Recognition of a Helical Protein Surface by an Antibody Fv: A Case Study

The target is a DUF86 domain-containing protein from Leptospira, and the sequence below may be only one domain of it. DUF86 is a label for a protein family first catalogued without a known function.

Target sequence: MDNKVQYLNQIIEIIDTKVTTFKQNKSRMHTTNYTAEKQVLTRTIEDAIKLAEDIKPVPFSLISDLKALIKQL

The binder is an antibody Fv, a heavy and a light variable domain. Residues are numbered sequentially along each chain, not by an antibody scheme.

Starting heavy and light chains: VH: QVQLQESGPGLVKPSETLSLTCTVSGGSVSSNPHTWIRQPPGKGLEWIGYIDFSGTTLYNPSLKSRVTISVDTSKSQFSLKLSSVTAADTAVYYCATIEYDYEEGYYYMGVWGHGTTVTVSS VL: DIQMTQSPSSVSASVGDRVTITCRASQGILQSLAWYQQKPGKAPKLLIYASRILHSGVPSRFSGSGSGTDFTLTISSLQPEDFATYYCQQRLNNEATFGQGTKVEIK

Folding the sequences together gives this model.
């Protein structure tokens, strides 16, 4: 249990950094690179959601926050 | 409109069990996650734990050996029991309900009880 | 464990002043931060959730910002009813954690 939570927290820190960088660089990307990076980042966040759904109790706030983050990309 | 009210004894002897209930009105107790928070006199807020939609609990690690949170759907209540109390457990105890913002997609702790003071003293 | 550190511990201000309170998380918490106001003898009152969203009925002079580790609550023009203690709270993990509080006092 603690290992899953610790691993998820590490992934969340990576997501924080990557989303911040993606948002800052958005207007300077070529369309192909933008689309590819958005897809990779969305999948990374979706994988974090799946990992979070296996935690008990289910971290419903974290899951909703991650879903809201996808909508912001 | 969900409303919350704490109830229980205001005075508890050391080594005994503190037992509080939170009565939920204007909504279903099983529709939302619920949480307990406390505040010692002159000090900050300390989260105690919560109970989720399925009745699964999570507790503050510093308290978890002494804490039980439960739900009674027939009485529209959720409860806190804290065993083996000491003077350090003297505090105002709040219950709160976690709500969901369907537009923005976020949970928030929007409904709080009024608080009940518990003093641990001989 | 995610720890929340507020700054300053207290602030002395006059009506009309701009007041800024900061909250720092020990690790990234996305936008999962709430701000509360508490007056003596009263329950905490939610002001802001998700770092920036005003709760219903909260005056627009309150605003929040930040993501990751650094967060700010701003009161743009302090009113007499704003003298209170303010708490941040991270809500990312299931083990919610409050900051230690910031007392806003009359100068």
């Amino acid at each position: 249990m603690d290992n899953k939570v610790q691993y998820l927290n590490q992934i969340i820190e990576i997501i924080d950094t990557k989303v911040t960088t993606f948002k800052q660089n958005k207007s300077r990307m070529h369309t192909t690179n933008y689309t590819a990076e958005k897809q990779v980042l969305t999948r990374t966040i979706e994988d974090a959601i799946k990992l979070a759904e296996d935690i008990k109790p289910v971290p419903f706030s974290l899951i909703s926050d991650l879903k809201a983050l996808i909508k912001q990309l | 409109q969900v409303q919350l009210q704490e109830s229980g004894p205001g005075l508890v002897k050391p080594s005994e069990t503190l037992s509080l209930t939170c009565t939920v009105s204007g909504g279903s107790v099983s529709s939302n996650p619920h949480t307990w928070i406390r505040q010692p006199p002159g000090k900050g807020l300390e989260w105690i734990g919560y109970i989720d939609f399925s009745g699964t609990t999570l507790y503050n690690p510093s308290l978890k050996s002494r804490v039980t949170i439960s739900v009674d759907t027939s009485k529209s209540q959720f409860s806190l029991k804290l065993s083996s109390v000491t003077a350090a457990d003297t505090a105002v105890y709040y219950c709160a309900t976690i709500e969901y913002d369907y537009e923005e997609g976020y949970y928030y702790m929007g409904v709080w009880g009024h608080g009940t003071t518990v003093t641990v003293s001989s | 464990d995610i720890q929340m550190t507020q700054s300053p511990s207290s602030v002395s201000a006059s009506v009309g002043d701009r007041v800024t309170i900061t909250c720092r998380a020990s690790q990234g918490i996305l936008q999962s931060l709430a701000w509360y106001q508490q007056k003596p003898g009263k329950a905490p009152k939610l002001l802001i959730y998700a770092s920036r969203i005003l709760h219903s009925g909260v005056p627009s002079r309150f605003s929040g910002s930040g993501s990751g580790t650094d967060f700010t609550l701003t009161i743009s023009s302090l009113q007499p009813e704003d003298f209170a203690t303010y708490y941040c709270q991270q809500r990312l993990n299931n083990e919610a954690t409050f900051g230690q509080g910031t007392k806003v006092e009359i100068k």

The site combines helical surface with a proline-rich loop. At its center stands the target's Phe60. In the starting model, heavy Pro33, Tyr50, Phe53, Ile98 and Tyr107 all pack against this ring, while heavy Thr56 and Leu58 rest on the target's Pro57. The light chain covers a neighboring greasy patch, where its Leu30 and Leu92 meet the target's Ile12, Leu62 and Leu66. Polar target residues, among them Glu13, Asp16, Ser61, Asp65 and Gln72, surround these contacts and offer hydrogen bonds.

All structures and binding outcomes here are computed, not measured. Each round tests one or more mutations against the parent sequence, the best design so far, and only a predicted improvement is carried forward.

1. In silico, light Ser32 to Asn should markedly lower affinity for the target. In the parent sequence, Ser32 hydrogen-bonds to the target's Asp65. With Asn, the model no longer settles on a reliable complex. Asn is also polar, so lost polarity cannot be the reason; its larger size may be, though the contacts do not settle the matter.

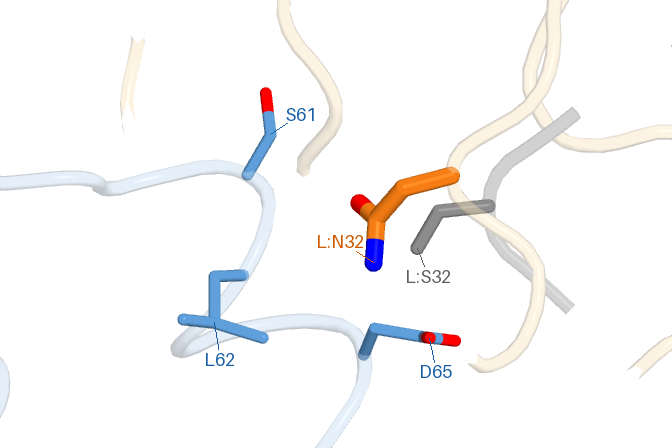
Light Ser32 to Asn, with the old side chain in gray, the new one in orange and the target's Ser61, Leu62 and Asp65 in blue. The close-ups each come from a single predicted structure, whose polar contacts are dashed; the text follows the consensus of the predictions, so the two can differ.

2. The next mutation is heavy Tyr107 to Asn, and the binder is likely much looser than the parent sequence. Tyr107 lies against the target's Phe60, Ser61 and Ser64. The variant has no dependable predicted placement. Asn is smaller and has no aromatic ring, which probably leaves Phe60 poorly covered.

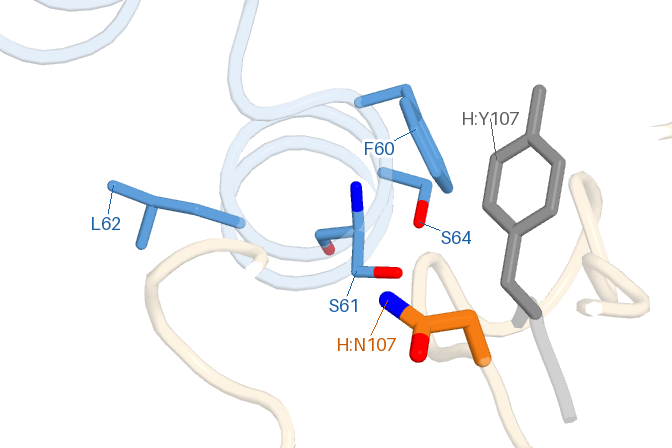
Heavy Tyr107 to Asn, laid onto the earlier design's pose, near the target's Phe60, Ser61, Leu62 and Ser64.

3. With light Asn94 to Gly applied, binding to the target is presumably much reduced. The Asn94 side chain hydrogen-bonds to the backbone of the target's Pro57 and packs on Pro59. Gly has no side chain to do either, a likely contributor to the loss of a trustworthy pose.

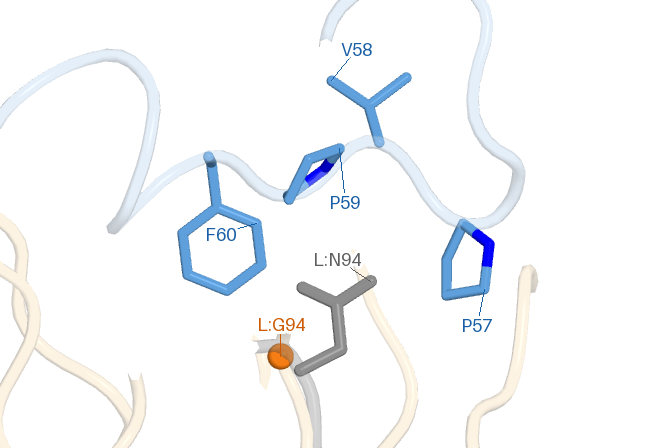
Light Asn94 to Gly, laid onto the earlier design's pose, near the target's Pro57, Val58, Pro59 and Phe60.

4. In silico, four mutations together, heavy Tyr50 to Pro, Phe53 to Glu and Tyr107 to Asp with light Ser32 to Asp, should greatly lower affinity for the target. The three heavy residues all pack on the target's Phe60, and Ser32 bonds to Asp65. No convincing complex is predicted. Placing acidic groups beside a greasy ring and an acidic Asp65 is plausibly unfavorable, but the individual effects cannot be separated.

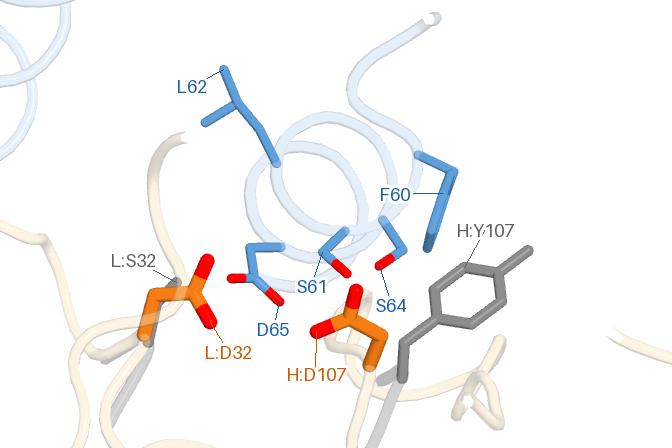
Heavy Tyr107 to Asp and light Ser32 to Asp, laid onto the earlier design's pose, near the target's Phe60, Ser61, Leu62, Ser64 and Asp65.

5. Heavy Tyr107 is now changed to Trp, and the binder is likely far looser than the parent sequence. Trp keeps an aromatic side chain where Tyr107 met the target's Phe60, Ser61 and Ser64, yet the model cannot place the variant with assurance. Aromaticity alone is evidently not enough in the prediction; the bulkier Trp may fit poorly.

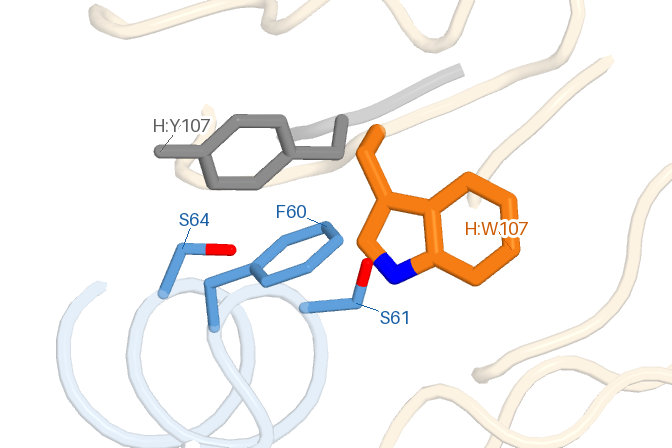
Heavy Tyr107 to Trp, laid onto the earlier design's pose, near the target's Phe60, Ser61 and Ser64.

6. With heavy Phe53 to Leu, Leu58 to Gly and Tyr106 to Ile, plus light Gly28 to Ser, applied, binding to the target is presumably much reduced. Phe53 packs on the target's Phe60, and Leu58 on Pro57. Tyr106 covers Asp65 and Ala68 and hydrogen-bonds to Gln72, while the backbone of Gly28 bonds to Glu13. The predicted complex becomes unreliable. Ile cannot replace the hydrogen bond of Tyr106, but blame cannot be assigned to any one change.

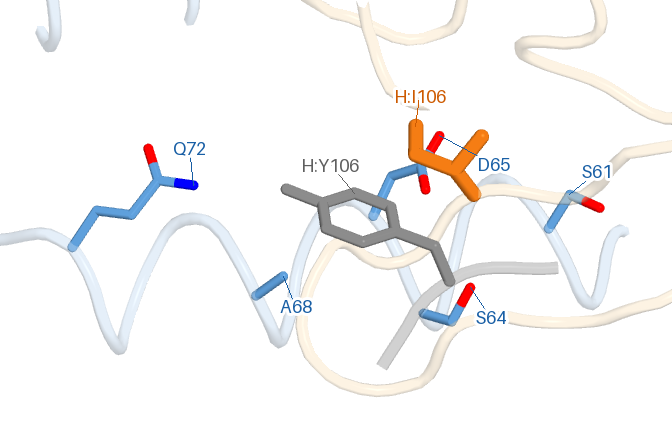
Heavy Tyr106 to Ile, laid onto the earlier design's pose, near the target's Ser61, Ser64, Asp65, Ala68 and Gln72.

7. In silico, light Ser32 to Arg should substantially lower affinity for the target. Ser32 makes a hydrogen bond to the target's Asp65, and a positive charge there might seem attractive. Even so, the interface is not predicted with any certainty. The much greater length of Arg may outweigh the favorable charge.

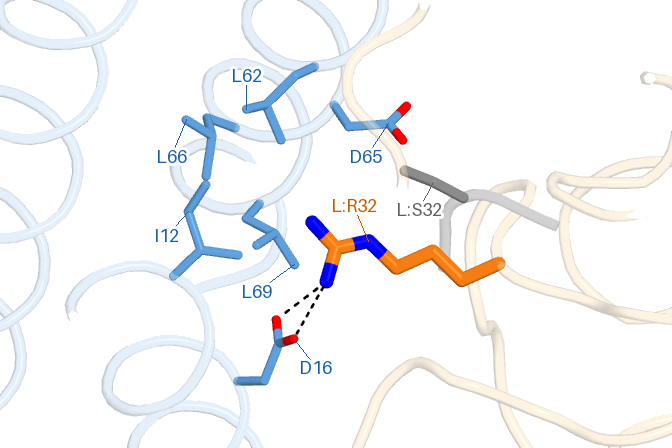
Light Ser32 to Arg, near the target's Ile12, Asp16, Leu62, Asp65, Leu66 and Leu69.

8. Heavy Ile98 to Val and Tyr107 to Ser are combined with light Leu30 to Tyr and Asn94 to Trp, and the binder is likely much looser than the parent sequence. Ile98 and Tyr107 pack on the target's Phe60. Leu30 sits among Ile12, Asp16 and Leu66, and Asn94 holds the Pro57 backbone. No firm pose survives. Ser probably covers Phe60 less well than Tyr does, but the four effects remain entangled.

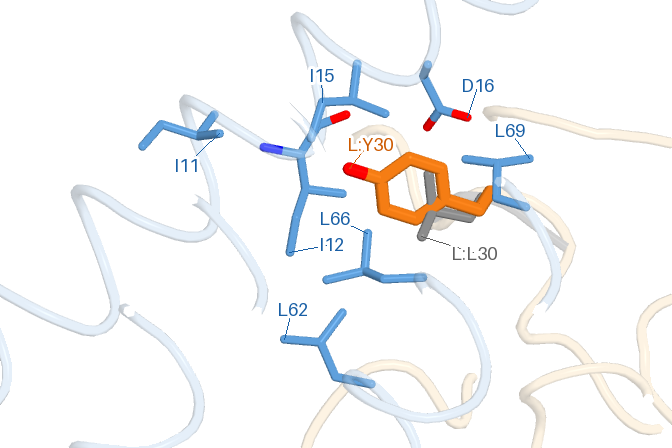
Light Leu30 to Tyr, laid onto the earlier design's pose, near the target's Ile11, Ile12, Ile15, Asp16, Leu62, Leu66 and Leu69.

9. With heavy Pro33 to Ile and Phe53 to Tyr, and light Arg91 to Ala and Asn94 to Gly, applied, binding to the target is presumably much reduced. Both heavy residues touch the target's Phe60, Arg91 hydrogen-bonds to Ser61, and Asn94 reaches Pro57 and Pro59. The variant's placement is uncertain. Neither Ala nor Gly can supply the side-chain hydrogen bonds it replaces, a possible part of the cause.

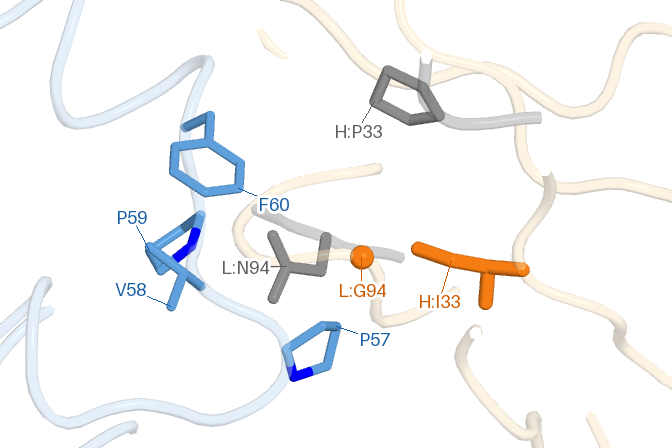
Light Asn94 to Gly and heavy Pro33 to Ile, near the target's Pro57, Val58, Pro59 and Phe60.

10. In silico, light Leu30 to Lys should sharply lower affinity for the target. Leu30 packs on the target's Ile12, Asp16 and Leu66, and its backbone hydrogen-bonds to Asp16. The Lys variant yields no dependable complex. Although Asp16 is acidic, a charged side chain is probably a poor exchange for Leu against Ile12 and Leu66.

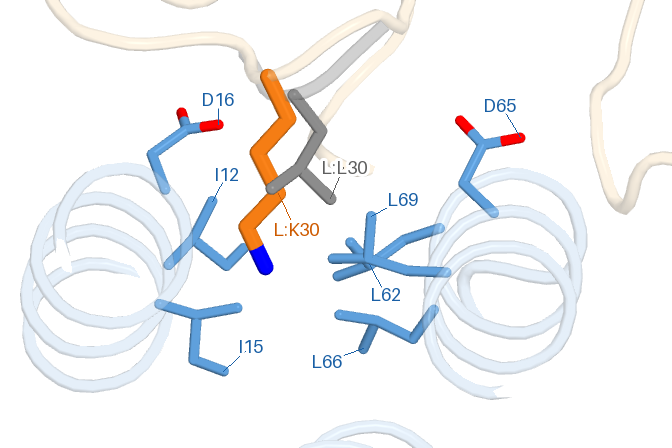
Light Leu30 to Lys, laid onto the earlier design's pose, near the target's Ile12, Ile15, Asp16, Leu62, Asp65, Leu66 and Leu69.

11. Heavy Tyr102 is changed to Glu, and the binder is likely tighter than the parent sequence. Glu102 therefore joins the parent. Neither Tyr nor Glu makes a lasting contact with the target here. The one gain is elsewhere, where light Gln27 now hydrogen-bonds to the target's Asn9. The contacts do not show how the mutation produces this.

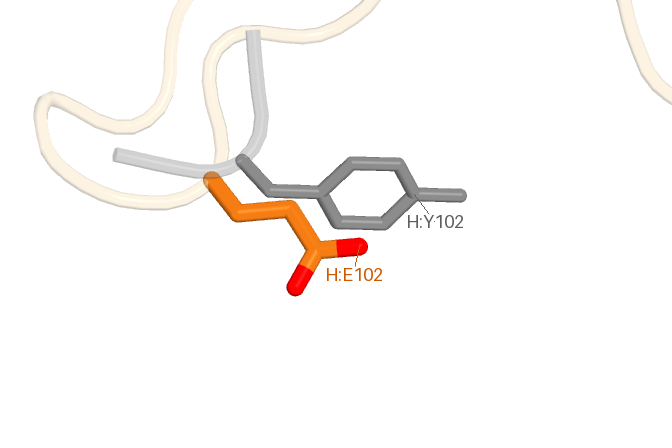
Heavy Tyr102 to Glu, with no target residue close enough to be drawn.

12. With light Asn93 to Tyr applied, binding to the target is presumably enhanced, and Tyr93 is carried forward. Asn93 had no steady contact. Tyr93 packs on the target's Val5, Leu8, Asn9, Pro59 and Leu62 and hydrogen-bonds to Asn9. Light Asn94 also gains hydrogen bonds to Ser61, while Leu30 loses its backbone bond to Asp16 and Leu92 its packing on Ile12. The large, partly polar Tyr side chain probably more than repays those losses.

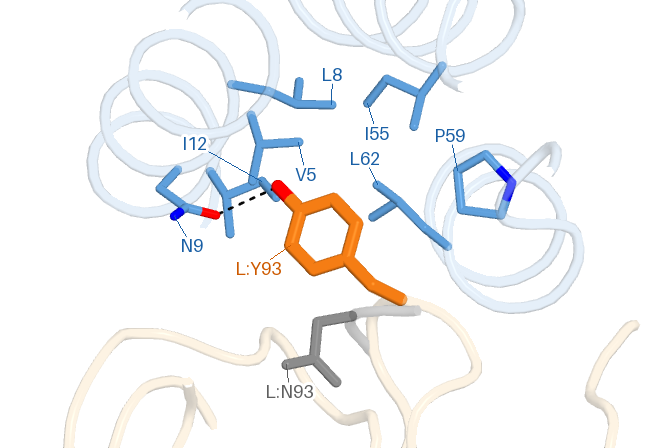
Light Asn93 to Tyr, near the target's Val5, Leu8, Asn9, Ile12, Ile55, Pro59 and Leu62.

13. In silico, heavy Tyr106 to Phe together with light Gly28 to Tyr, Leu30 to Gly and Ser32 to Gly should strongly lower affinity for the target. Tyr106 bonds to the target's Gln72, the Gly28 backbone to Glu13, and Ser32 to Asp65; Leu30 packs on Ile12, Asp16, Leu66 and Leu69. The new interface is not credibly resolved. Gly at position 30 removes the greasy side chain, a probable but unisolated cost.

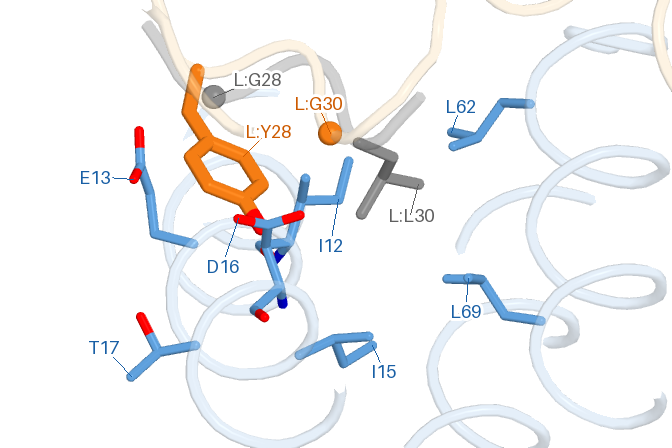
Light Leu30 to Gly and Gly28 to Tyr, laid onto the earlier design's pose, near the target's Ile12, Glu13, Ile15, Asp16, Thr17, Leu62 and Leu69.

14. Heavy Pro33 to Ile is joined by light Ser32 to Asn, Arg91 to Asp and Asn94 to Gly, and the binder is likely tighter than the parent sequence. All four are carried forward. Ile33 still packs on the target's Phe60, Asp91 keeps a hydrogen bond to Ser61, and Asn32 bonds to both Ser61 and Asp65. Gly94 gives up its predecessor's contacts, but heavy Ile98 packs on Phe60 and light Tyr93 reaches Ile55. Asn32 and Gly94 each fail alone in the starting background, so context probably matters; no single mutation earns the credit.

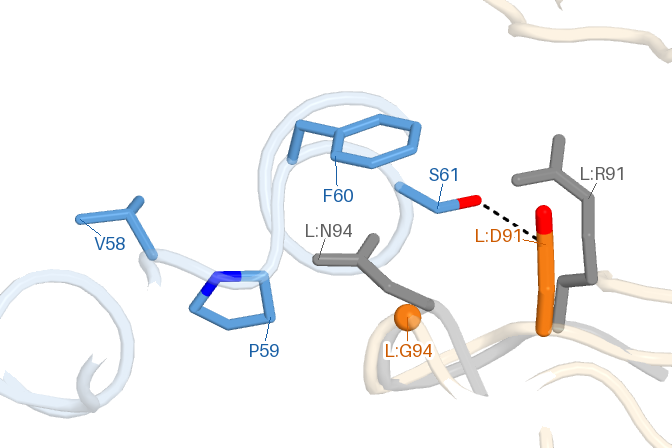
Light Asn94 to Gly and Arg91 to Asp, near the target's Val58, Pro59, Phe60 and Ser61.

15. With heavy Glu99 to Tyr and light Asn32 to Ser, Asp91 to Phe and Tyr93 to Asn applied, binding to the target is presumably much reduced. Glu99 has no steady contact. Asn32 and Asp91 hydrogen-bond to the target's Ser61, and Tyr93 packs on Val5, Asn9, Ile55 and Leu62. Confidence in the complex disappears. Phe cannot replace Asp91's hydrogen bond, and Asn lacks Tyr93's ring; either may contribute.

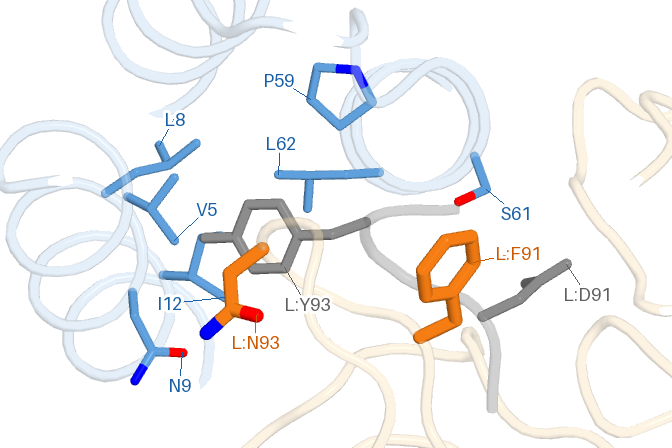
Light Tyr93 to Asn and Asp91 to Phe, near the target's Val5, Leu8, Asn9, Ile12, Pro59, Ser61 and Leu62.

The best design overall is the one from round 14, predicted to bind far more tightly than the starting design. It carries heavy Ile33 and Glu102, and light Asn32, Asp91, Tyr93 and Gly94.

Final heavy and light chains: VH: QVQLQESGPGLVKPSETLSLTCTVSGGSVSSNIHTWIRQPPGKGLEWIGYIDFSGTTLYNPSLKSRVTISVDTSKSQFSLKLSSVTAADTAVYYCATIEYDEEEGYYYMGVWGHGTTVTVSS VL: DIQMTQSPSSVSASVGDRVTITCRASQGILQNLAWYQQKPGKAPKLLIYASRILHSGVPSRFSGSGSGTDFTLTISSLQPEDFATYYCQQDLYGEATFGQGTKVEIK

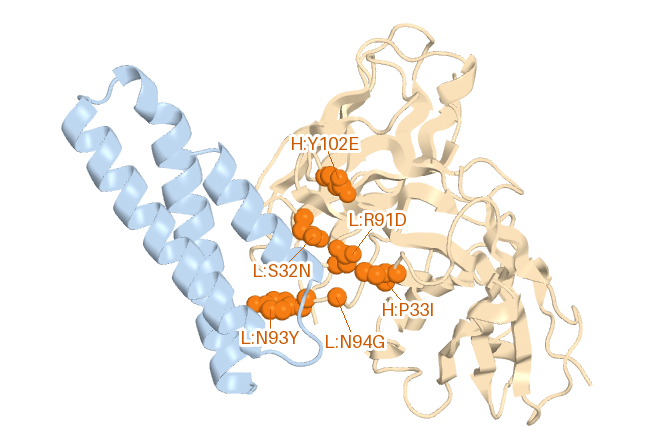
The whole final complex, with the target in pale blue, the binder in pale orange and the side chains that differ from the start as orange spheres.

What this target wants from a binder, as far as the predictions go, is a greasy, well-fitted center with polar contacts around it. The target's Phe60 favors heavy Tyr107: Asn and Trp each fail there alone, and Asp and Ser fail in company. Heavy Ile33, Tyr50 and Ile98 complete the cover. Heavy Tyr106 spans Asp65, Ala68 and Gln72, and designs that replace it do poorly, though never as a single test.

On the light chain, position 93 favors Tyr, which joins greasy packing to a hydrogen bond with the target's Asn9. Position 30 favors Leu; Lys fails alone, while Tyr and Gly fail only alongside other changes. Position 91 seems to want a hydrogen-bonding partner for Ser61, a role both Arg and Asp fill. Position 32 suits a small polar residue, but whether Ser or Asn is preferred depends on its surroundings, and Arg is best avoided. Position 94 is equally dependent on context, since Gly is harmful at first and accepted later. Heavy Glu102 is favored without a contact to explain it.